The starting design is a 123-residue nanobody (VHH) that sits across helical and strand residues of its target, an IraD/Gp25-like domain-containing protein. All structures and binding outcomes described here come from computation, not from experiment.

Target sequence: MVTIKDPIIEIEAGTALDSTAKEVYRNLQVLYNTVAGEQALDRDFGIDASILDHPQENAKVLLVAEYVRKTERYEPRASVARVEWTAGQSQDGTMTPKVVIELV

Starting nanobody: EVQLVESGGGVVQPGGSLRLSCAASGFTFSRLSMYWYRQAAGIERELIAAILIDGNSEYVDSVKGRFTISRDNSENTMYLQMNSLRAEDTGLYYCARFNENYDASSLSKNLIWGQGTLVTVSS

In silico complex, binder last:
């Protein structure tokens, strides 16, 4: 299995950089960098690490669905517009998702 | 009320093509990512394709290169173009969106599904 790195979060271009955008960005940083199950008071908070046990192509679609689901649940002021994958060699084992966020 | 209605299933020979449609109503379609799942007999539903709000798409390995997910936001409709169909593609095909009303007691309630459309690939 190739290595999928922690995601880069990008607020879609043209979005006003106000206190709401900064708060959303910070909340998504915490959400996407937490492994689900680590928060004793909310075990669904974070990203399900078991997704990474799948082959790379299946892991990518499952991760996209996971980022979307967790964003909709935990930060409803944001929508995932798209996920871009940073180019890497699949045999070298590194892919980085860029999660592009649209504020609602 | 949120509704998803699949159509376009049928019987087709191996190597053939079908185009599935998912008509959506009761929500702002253009603001949500949409998914196709399929279910073969005796197997749990599996995610096969996703399309995000700007049209970016991802596929599981077993359908990549053969299936194309797309959306028409002006018609509130998602599509699945299925080419080079194989016997193992036989099953019920469901469109889905995530359910905003999360229920921690049941993960199946985290998705809203249509009724499914049957695809049968046989000679």
């Amino acid at each position: 299995m190739v290595t999928i790195k922690d995601p880069i979060i990008e607020i879609e271009a043209g979005t006003a950089l106000d206190s709401t955008a900064k708060e959303v960005y910070r909340n998504l940083q915490v959400l996407y960098n937490t492994v689900a199950g680590e928060q004793a008071l909310d075990r669904d908070f974070g990203i399900d690490a078991s997704i990474l046990d799948h082959p790379q192509e299946n892991a990518k679609v499952l991760l996209v669905a996971e980022y979307v689901r967790k964003t909709e649940r935990y930060e409803p002021r944001a929508s995932v517009a798209r996920v871009e994958w940073t180019a890497g060699q699949s045999q070298d084992g590194t892919m980085t998702p860029k999660v592009v966020i649209e504020l609602v | 009320e949120v509704q998803l209605v699949e159509s376009g299933g049928g019987v087709v020979q191996p190597g053939g093509s079908l185009r599935l449609s998912c008509a959506a109503s009761g929500f702002t379609f253009s603001r949500l990512s949409m998914y196709w799942y399929r279910q073969a007999a005796g197997i749990e539903r599996e995610l096969i394709a996703a399309i995000l709000i700007d049209g970016n798409s991802e596929y599981v390995d077993s359908v990549k290169g053969r299936f194309t997910i797309s959306r028409d936001n002006s018609e509130n409709t998602m599509y699945l173009q299925m080419n080079s169909l194989r016997a193992e593609d036989t099953g019920l095909y469901y469109c889905a969106r995530f359910n905003e009303n999360y229920d921690a007691s049941s993960l199946s309630k985290n998705l809203i599904w249509g009724q499914g459309t049957l695809v049968t690939v046989s000679s």

Numbering runs sequentially along each chain, without an antibody scheme, and residues belong to the nanobody unless marked as the target's. CDR2 lies along the strand at target Val80 to Val83. Ser33 and Tyr35 of CDR1, with Phe98 and Tyr102 of CDR3, face the helix from target Ala65 to Arg73, while framework residues meet the stretch from target Glu57 to Leu62. Each trial is made on, and compared with, the best design so far, called the parent.

Trial 1 changes Phe98 to Tyr and is expected to reduce affinity. Phe98 rests against target Ala65, Val68, Arg69 and Glu72. Tyrosine adds only a hydroxyl, which may be hard to accommodate against the helix, but the variant cannot be placed reliably enough to tell.

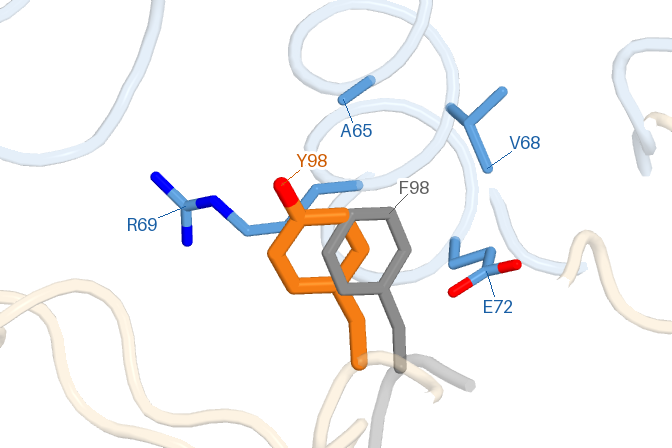
Phe98 to Tyr beside target Ala65, Val68, Arg69 and Glu72, with the old side chain gray, the new one orange and target residues blue. Only one of the repeated predictions is pictured each time, with dashes for its possible hydrogen bonds; the discussion ignores those that don't recur across predictions.

In trial 2, Ile53 to Met, predicted binding is greatly reduced. This CDR2 isoleucine lies against target Val80 and Ala81, and with methionine the complex has no dependable arrangement. Both side chains are hydrophobic, so the site probably depends on shape, with a long, flexible chain fitting poorly.

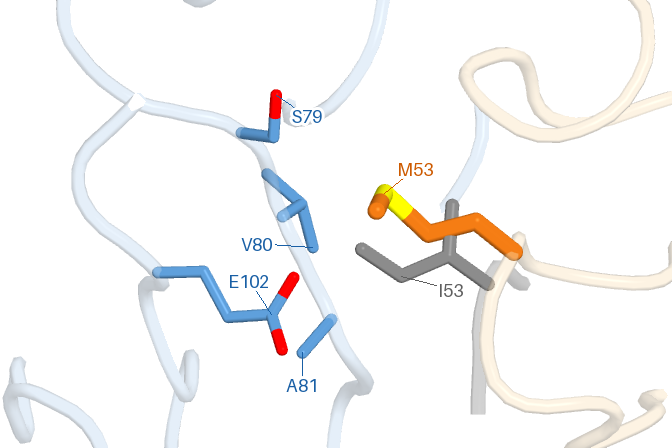
Ile53 to Met, with target Ser79, Val80, Ala81 and Glu102.

Trial 3, Arg31 to Ile in CDR1, is expected to reduce affinity sharply. Arg31 leans on target Val104, seemingly a reasonable partner for isoleucine, yet the variant's position on the target is uncertain. That contact does not explain so large a loss.

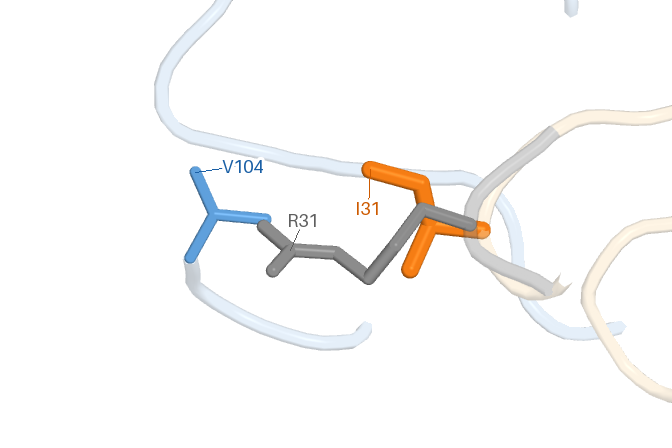
Arg31 to Ile near target Val104, with the variant laid onto the parent's pose.

Trial 4 takes Leu52 to Phe, and predicted binding is much reduced. Leu52 in CDR2 reaches between helix and strand, touching target Val64, Ala81 and Arg82. No trustworthy placement emerges for the variant, perhaps because a rigid ring is too bulky for this space.

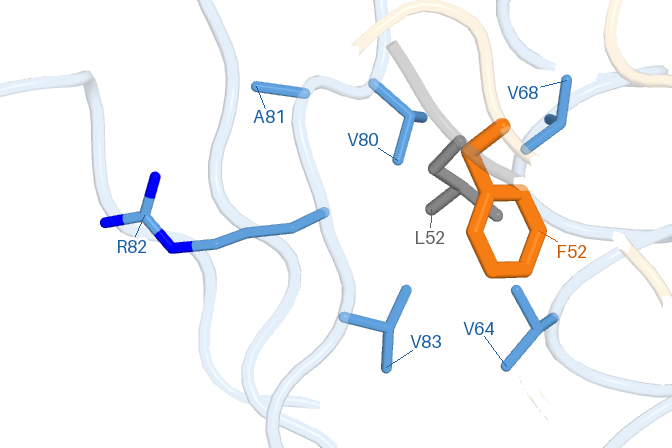
Leu52 to Phe among target Val64, Val68 and Val80 to Val83.

Changing Asp54 to Phe in trial 5 is expected to reduce affinity greatly. Asp54 sits against the strand, making a backbone-to-backbone hydrogen bond with target Ala81 and a salt bridge with target Arg82. The variant's contacts are unresolved, but phenylalanine cannot supply the charge pair, a likely part of the cost.

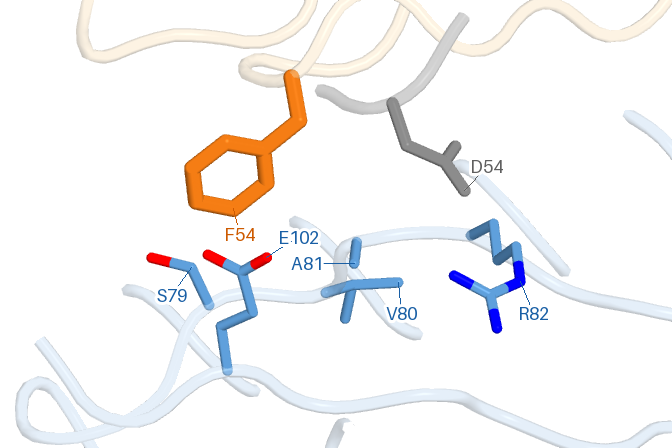
Asp54 to Phe, with target Ser79 to Arg82 and Glu102.

With Asn56 to Leu, in trial 6, predicted binding is strongly reduced. Asn56 lies on target Arg82 and hydrogen-bonds to the backbone of target Val83. Leucine is similar in size but lacks the amide, and it leaves the binding mode uncertain. A polar group here may help hold CDR2 on the strand.

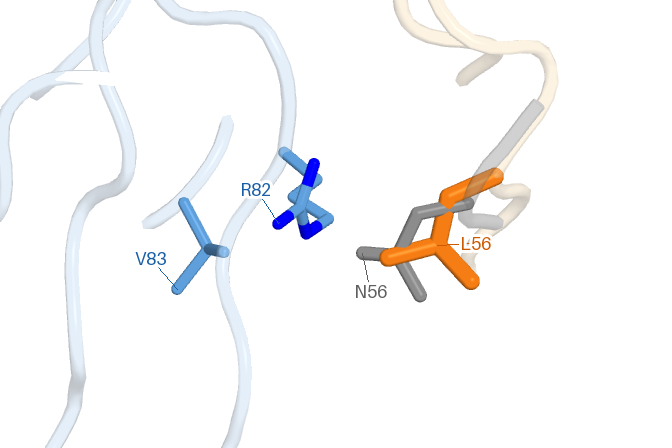
Asn56 to Leu beside target Arg82 and Val83.

Trial 7 changes Tyr102 to Gly and is expected to enhance affinity. The tyrosine contacts target Asp44 and Arg73, with a hydrogen bond to the latter. Glycine only grazes target Arg73, while Ala104 now meets target Asp44. Removing the ring may let CDR3 settle more comfortably, outweighing the lost contacts. This variant becomes the parent.

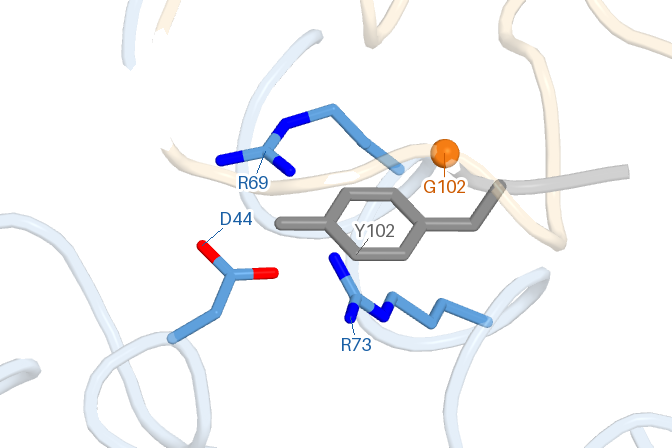
Tyr102 to Gly, with target Asp44, Arg69 and Arg73.

Trial 8, Glu100 to Lys in CDR3, leaves predicted binding about the same. Glu100 has no consistent partner, and lysine merely brushes target Glu72, so the reversed charge seems too loosely engaged to matter. A salt bridge also appears between Lys64 and target Glu57, without a net gain. The parent keeps Glu100.

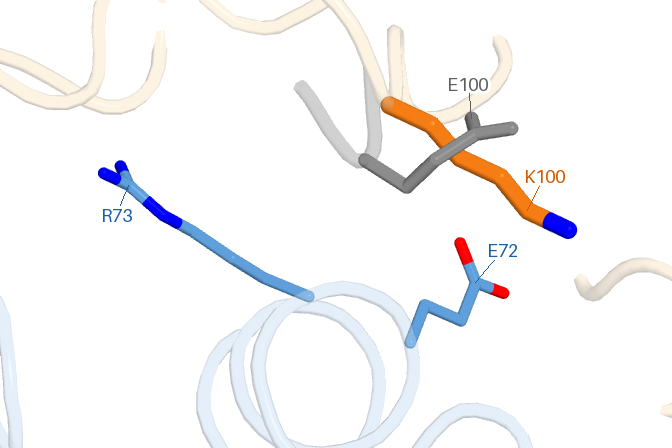
Glu100 to Lys near target Glu72 and Arg73.

For Arg31 to Lys, trial 9, predicted binding is essentially unchanged. In this parent Arg31 forms a salt bridge with target Glu102, whereas lysine makes no lasting contact, so the bridge looks dispensable. Taken with trial 3, this suggests that a flexible, positive side chain suits the position even without a fixed partner. Arg31 stays.

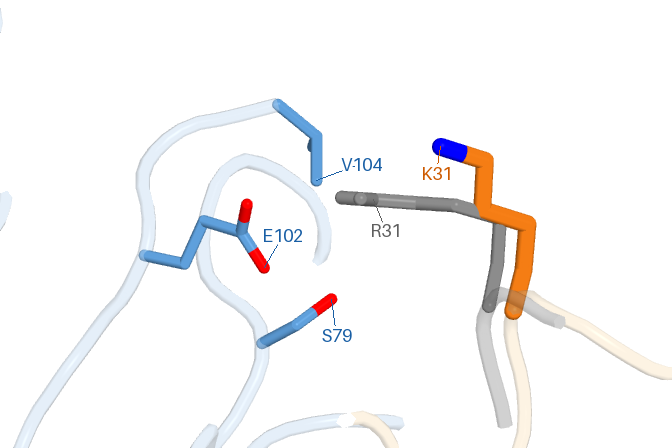
Arg31 to Lys, with target Ser79, Glu102 and Val104.

Trial 10 takes Ile53 to Leu and is expected to reduce affinity severely. The fit against target Val80 and Ala81 gives way to an uncertain placement. Leucine differs only in where it branches, which strengthens the inference that shape matters here.

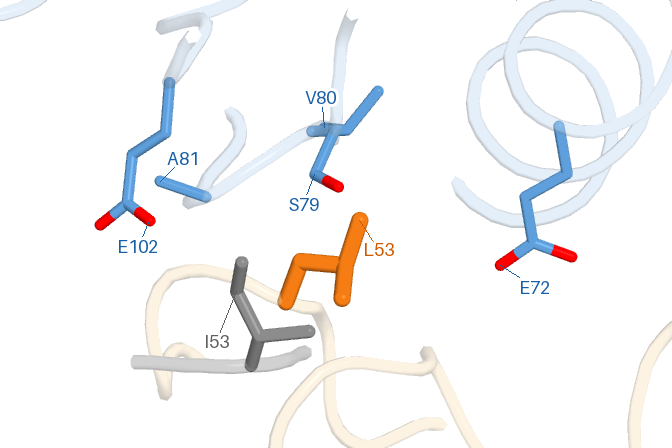
Ile53 to Leu, laid onto the parent's pose, with target Glu72, Ser79 to Ala81 and Glu102.

In trial 11, Asp54 to Trp, predicted binding is greatly reduced. Aspartate touches target Ala81 and pairs with target Arg82, while the tryptophan variant finds no reliable position. As with phenylalanine, a large neutral ring seems a poor substitute for a small acid next to arginine.

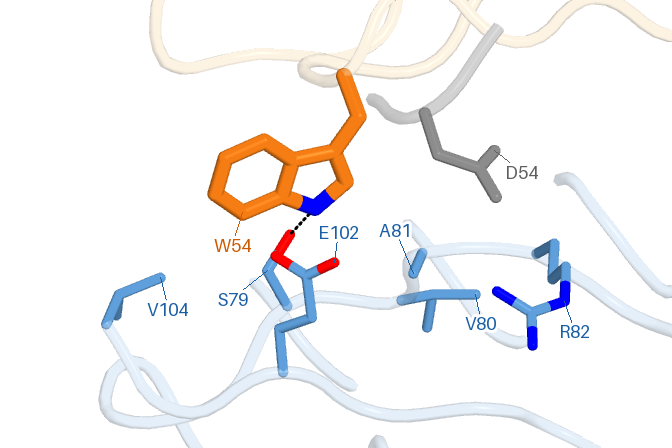
Asp54 to Trp beside target Ser79 to Arg82, Glu102 and Val104.

Trial 12 combines Tyr35 to Met, Ala50 to Phe and Glu58 to Met, which together are expected to reduce affinity. Met35 loses the tyrosine's contact with target Ala65. In CDR2, Phe50 reaches target Ala65 and Val68, where alanine only skimmed target Val61, and position 58 shifts from target Lys60 and Val61 to target Val61 and Val64. Arg31 and Lys64 gain contacts, but Leu47 leaves target Val61 and Leu62, and Leu52 leaves target Ala81. New hydrophobic packing may be displacing the old, though this trial cannot single out one replacement.

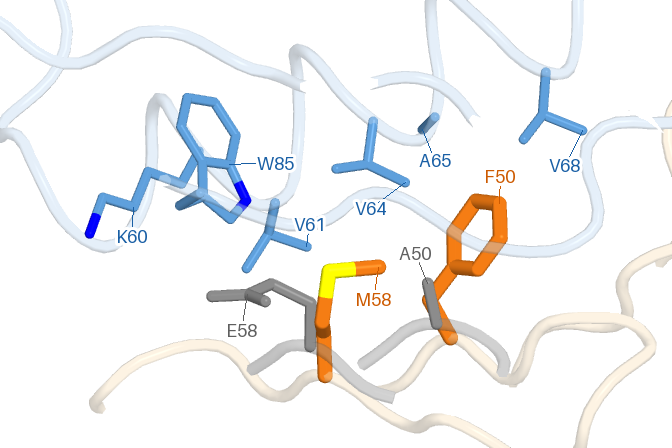
Glu58 to Met and Ala50 to Phe, with target Lys60, Val61, Val64, Ala65, Val68 and Trp85.

Trial 13 changes Leu32 to Arg in CDR1, and predicted binding is improved. Leucine hardly reaches target Glu72, whereas arginine forms a salt bridge with it. Giving this acidic helix residue a positive partner probably accounts for the gain. Arg32 joins Gly102 in the parent.

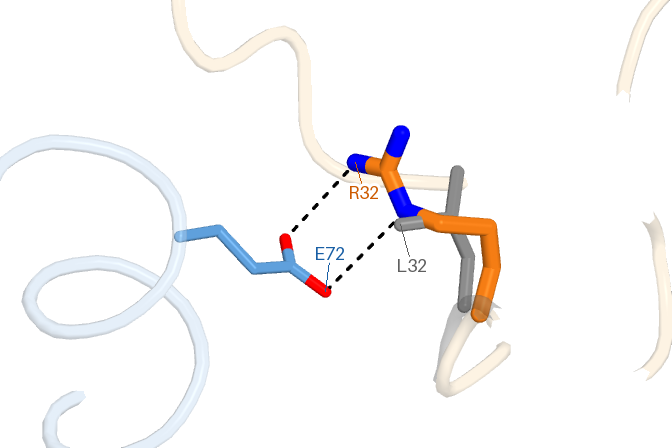
Leu32 to Arg beside target Glu72.

Ile53 to Ser, in trial 14, is expected to reduce affinity. Serine keeps only a faint touch on target Val80 and Ala81, and Val60 loses contact with target Val61. The small polar side chain apparently leaves unfilled the space that isoleucine occupies.

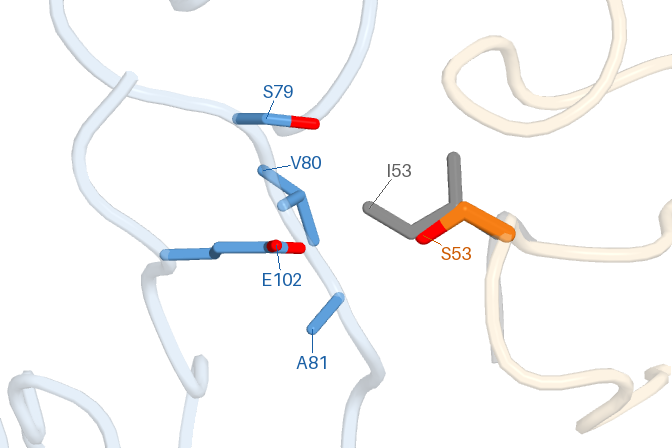
Ile53 to Ser, with target Ser79, Val80, Ala81 and Glu102.

When trial 15 takes Arg32 to Met, predicted binding is reduced. The salt bridge with target Glu72 dwindles to a glancing contact. Elsewhere, Asn110 meets target Arg69 and Val60 parts from target Val61. Methionine is long but, like leucine, uncharged, which points to charge as arginine's advantage.

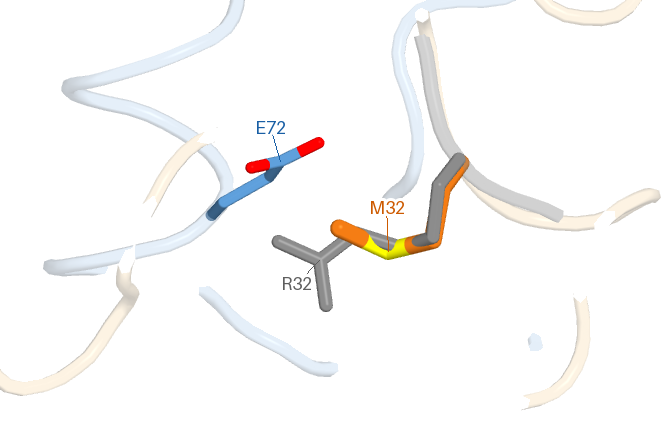
Arg32 to Met beside target Glu72.

Trial 16 makes Leu52 to Phe on the current parent and is expected to reduce affinity greatly. The ring keeps leucine's contacts with target Val64, Val68, Ala81 and Arg82 and adds target Val83, while Arg31 gains a hydrogen bond to target Ser79. However, Asn56 loses its bond to the backbone of target Val83. The extra bulk may disturb how CDR2 meets the strand, so touching more of the target need not mean a better fit.

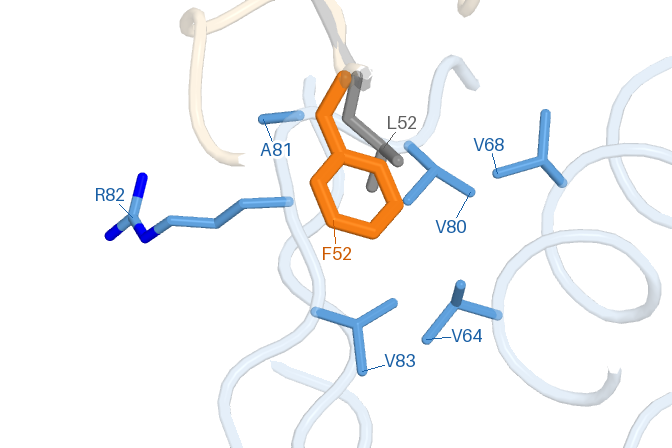
Leu52 to Phe, with target Val64, Val68 and Val80 to Val83.

Trial 17 combines Ser33 to Ala, Tyr59 to Pro and Ala104 to Gly, and predicted binding is improved. Ser33 only skims target Val68, Glu72 and Val80, whereas Ala33 rests on target Val68 and hydrogen-bonds through its backbone to target Glu72. Position 59 in CDR2 stays marginal, grazing target Val61. Position 104 trades contact with target Asp44 for a backbone hydrogen bond to target Arg69.

Around them, Ile53 reaches target Glu102, Glu58 meets target Lys60, Glu100 moves from target Glu72 to target Arg73, and Phe98 comes off target Ala65 and Val68. Smaller side chains may let the loop backbones approach the helix, but the credit cannot be divided among the replacements. All three pass into the parent.

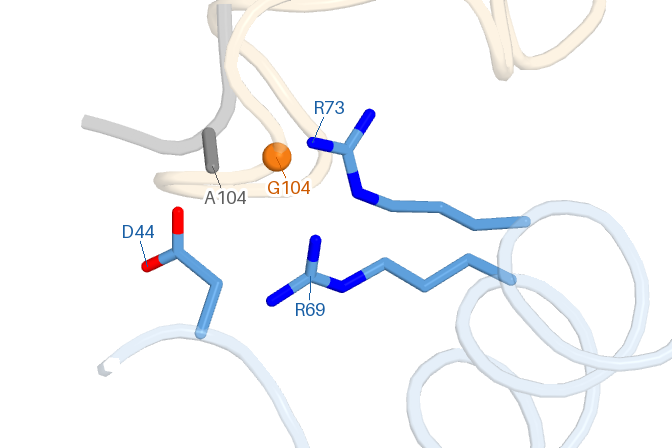
Ala104 to Gly, with target Asp44, Arg69 and Arg73.

Trial 18 brings together Arg31 to Lys, Glu58 to Tyr and Glu100 to Trp, a set expected to reduce affinity sharply. Lys31 gives up the contact with target Val104 and only brushes target Ser79 and Glu102. Tyr58 hydrogen-bonds to the backbone of target Val83, where glutamate bonded to target Trp85. Trp100 still lies on target Arg73 but lacks the backbone hydrogen bond. Ala33, Asp54 and Asn56 also lose their hydrogen bonds to target Glu72, Ala81 and Val83, respectively. Since Lys31 alone was neutral in an earlier parent, the aromatic replacements are the likelier cause, though neither is tested alone.

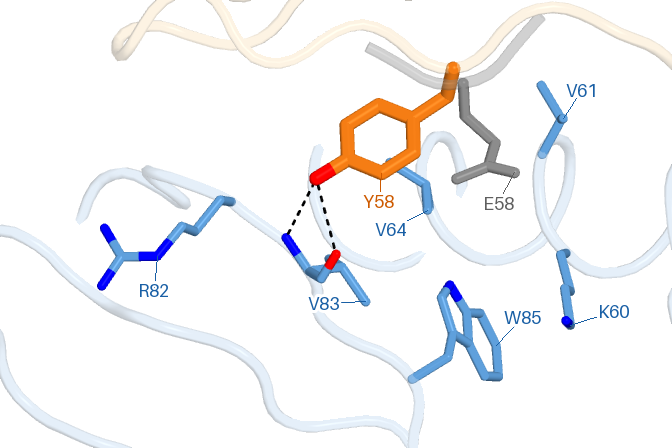
Glu58 to Tyr among target Lys60, Val61, Val64, Arg82, Val83 and Trp85.

In trial 19, Tyr35 to Met by itself, predicted binding is reduced. Tyrosine covers target Ala65, while methionine finds no stable partner. Arg31 pairs with target Glu102 and Phe98 returns to target Ala65 and Val68, but Glu58 loses target Lys60 and Trp85, and Glu100 no longer lies against target Arg73. The broad ring probably seats the nanobody on the helix better than a flexible chain does.

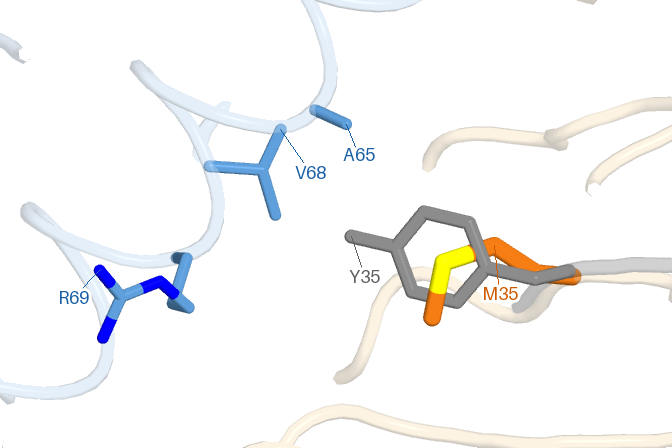
Tyr35 to Met, with target Ala65, Val68 and Arg69.

The best design overall is the one from trial 17, with predicted binding greatly improved over the start and a confidently modelled interface. It carries Leu32 to Arg, Ser33 to Ala, Tyr59 to Pro, Tyr102 to Gly and Ala104 to Gly.

Final nanobody: EVQLVESGGGVVQPGGSLRLSCAASGFTFSRRAMYWYRQAAGIERELIAAILIDGNSEPVDSVKGRFTISRDNSENTMYLQMNSLRAEDTGLYYCARFNENGDGSSLSKNLIWGQGTLVTVSS

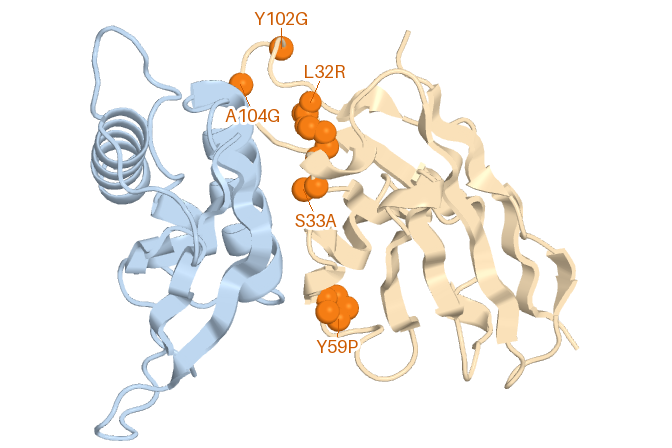
The whole final complex, with the target pale blue, the nanobody pale orange and side chains that differ from the start as orange spheres.

Along the strand at target Val80 to Val83, the predictions favor a closely fitted CDR2. That means leucine at 52 between strand and helix, isoleucine at 53 against target Val80 and Ala81, a small acid at 54 for target Arg82, and an amide at 56 for the backbone of target Val83. Every replacement tried at these positions reduces predicted binding. Aromatic rings at 52 or 54 are best avoided, as are even conservative hydrophobic swaps at 53.

On the helix, the predictions favor a positive side chain at 32 facing target Glu72, tyrosine at 35 over target Ala65, and phenylalanine over tyrosine at 98. They also favor glycine at 102 and, as a set with Pro59, small residues at 33 and 104. In the final model the backbones of Ala33, Gly102 and Gly104 bond to target Glu72, Arg73 and Arg69, respectively. Position 31 accepts arginine or lysine but not isoleucine, and Glu58 seems worth keeping, though it is only replaced in combinations. Overall, the modelled target rewards matched charges and close backbone approach, and no variant that adds aromatic bulk improves predicted binding.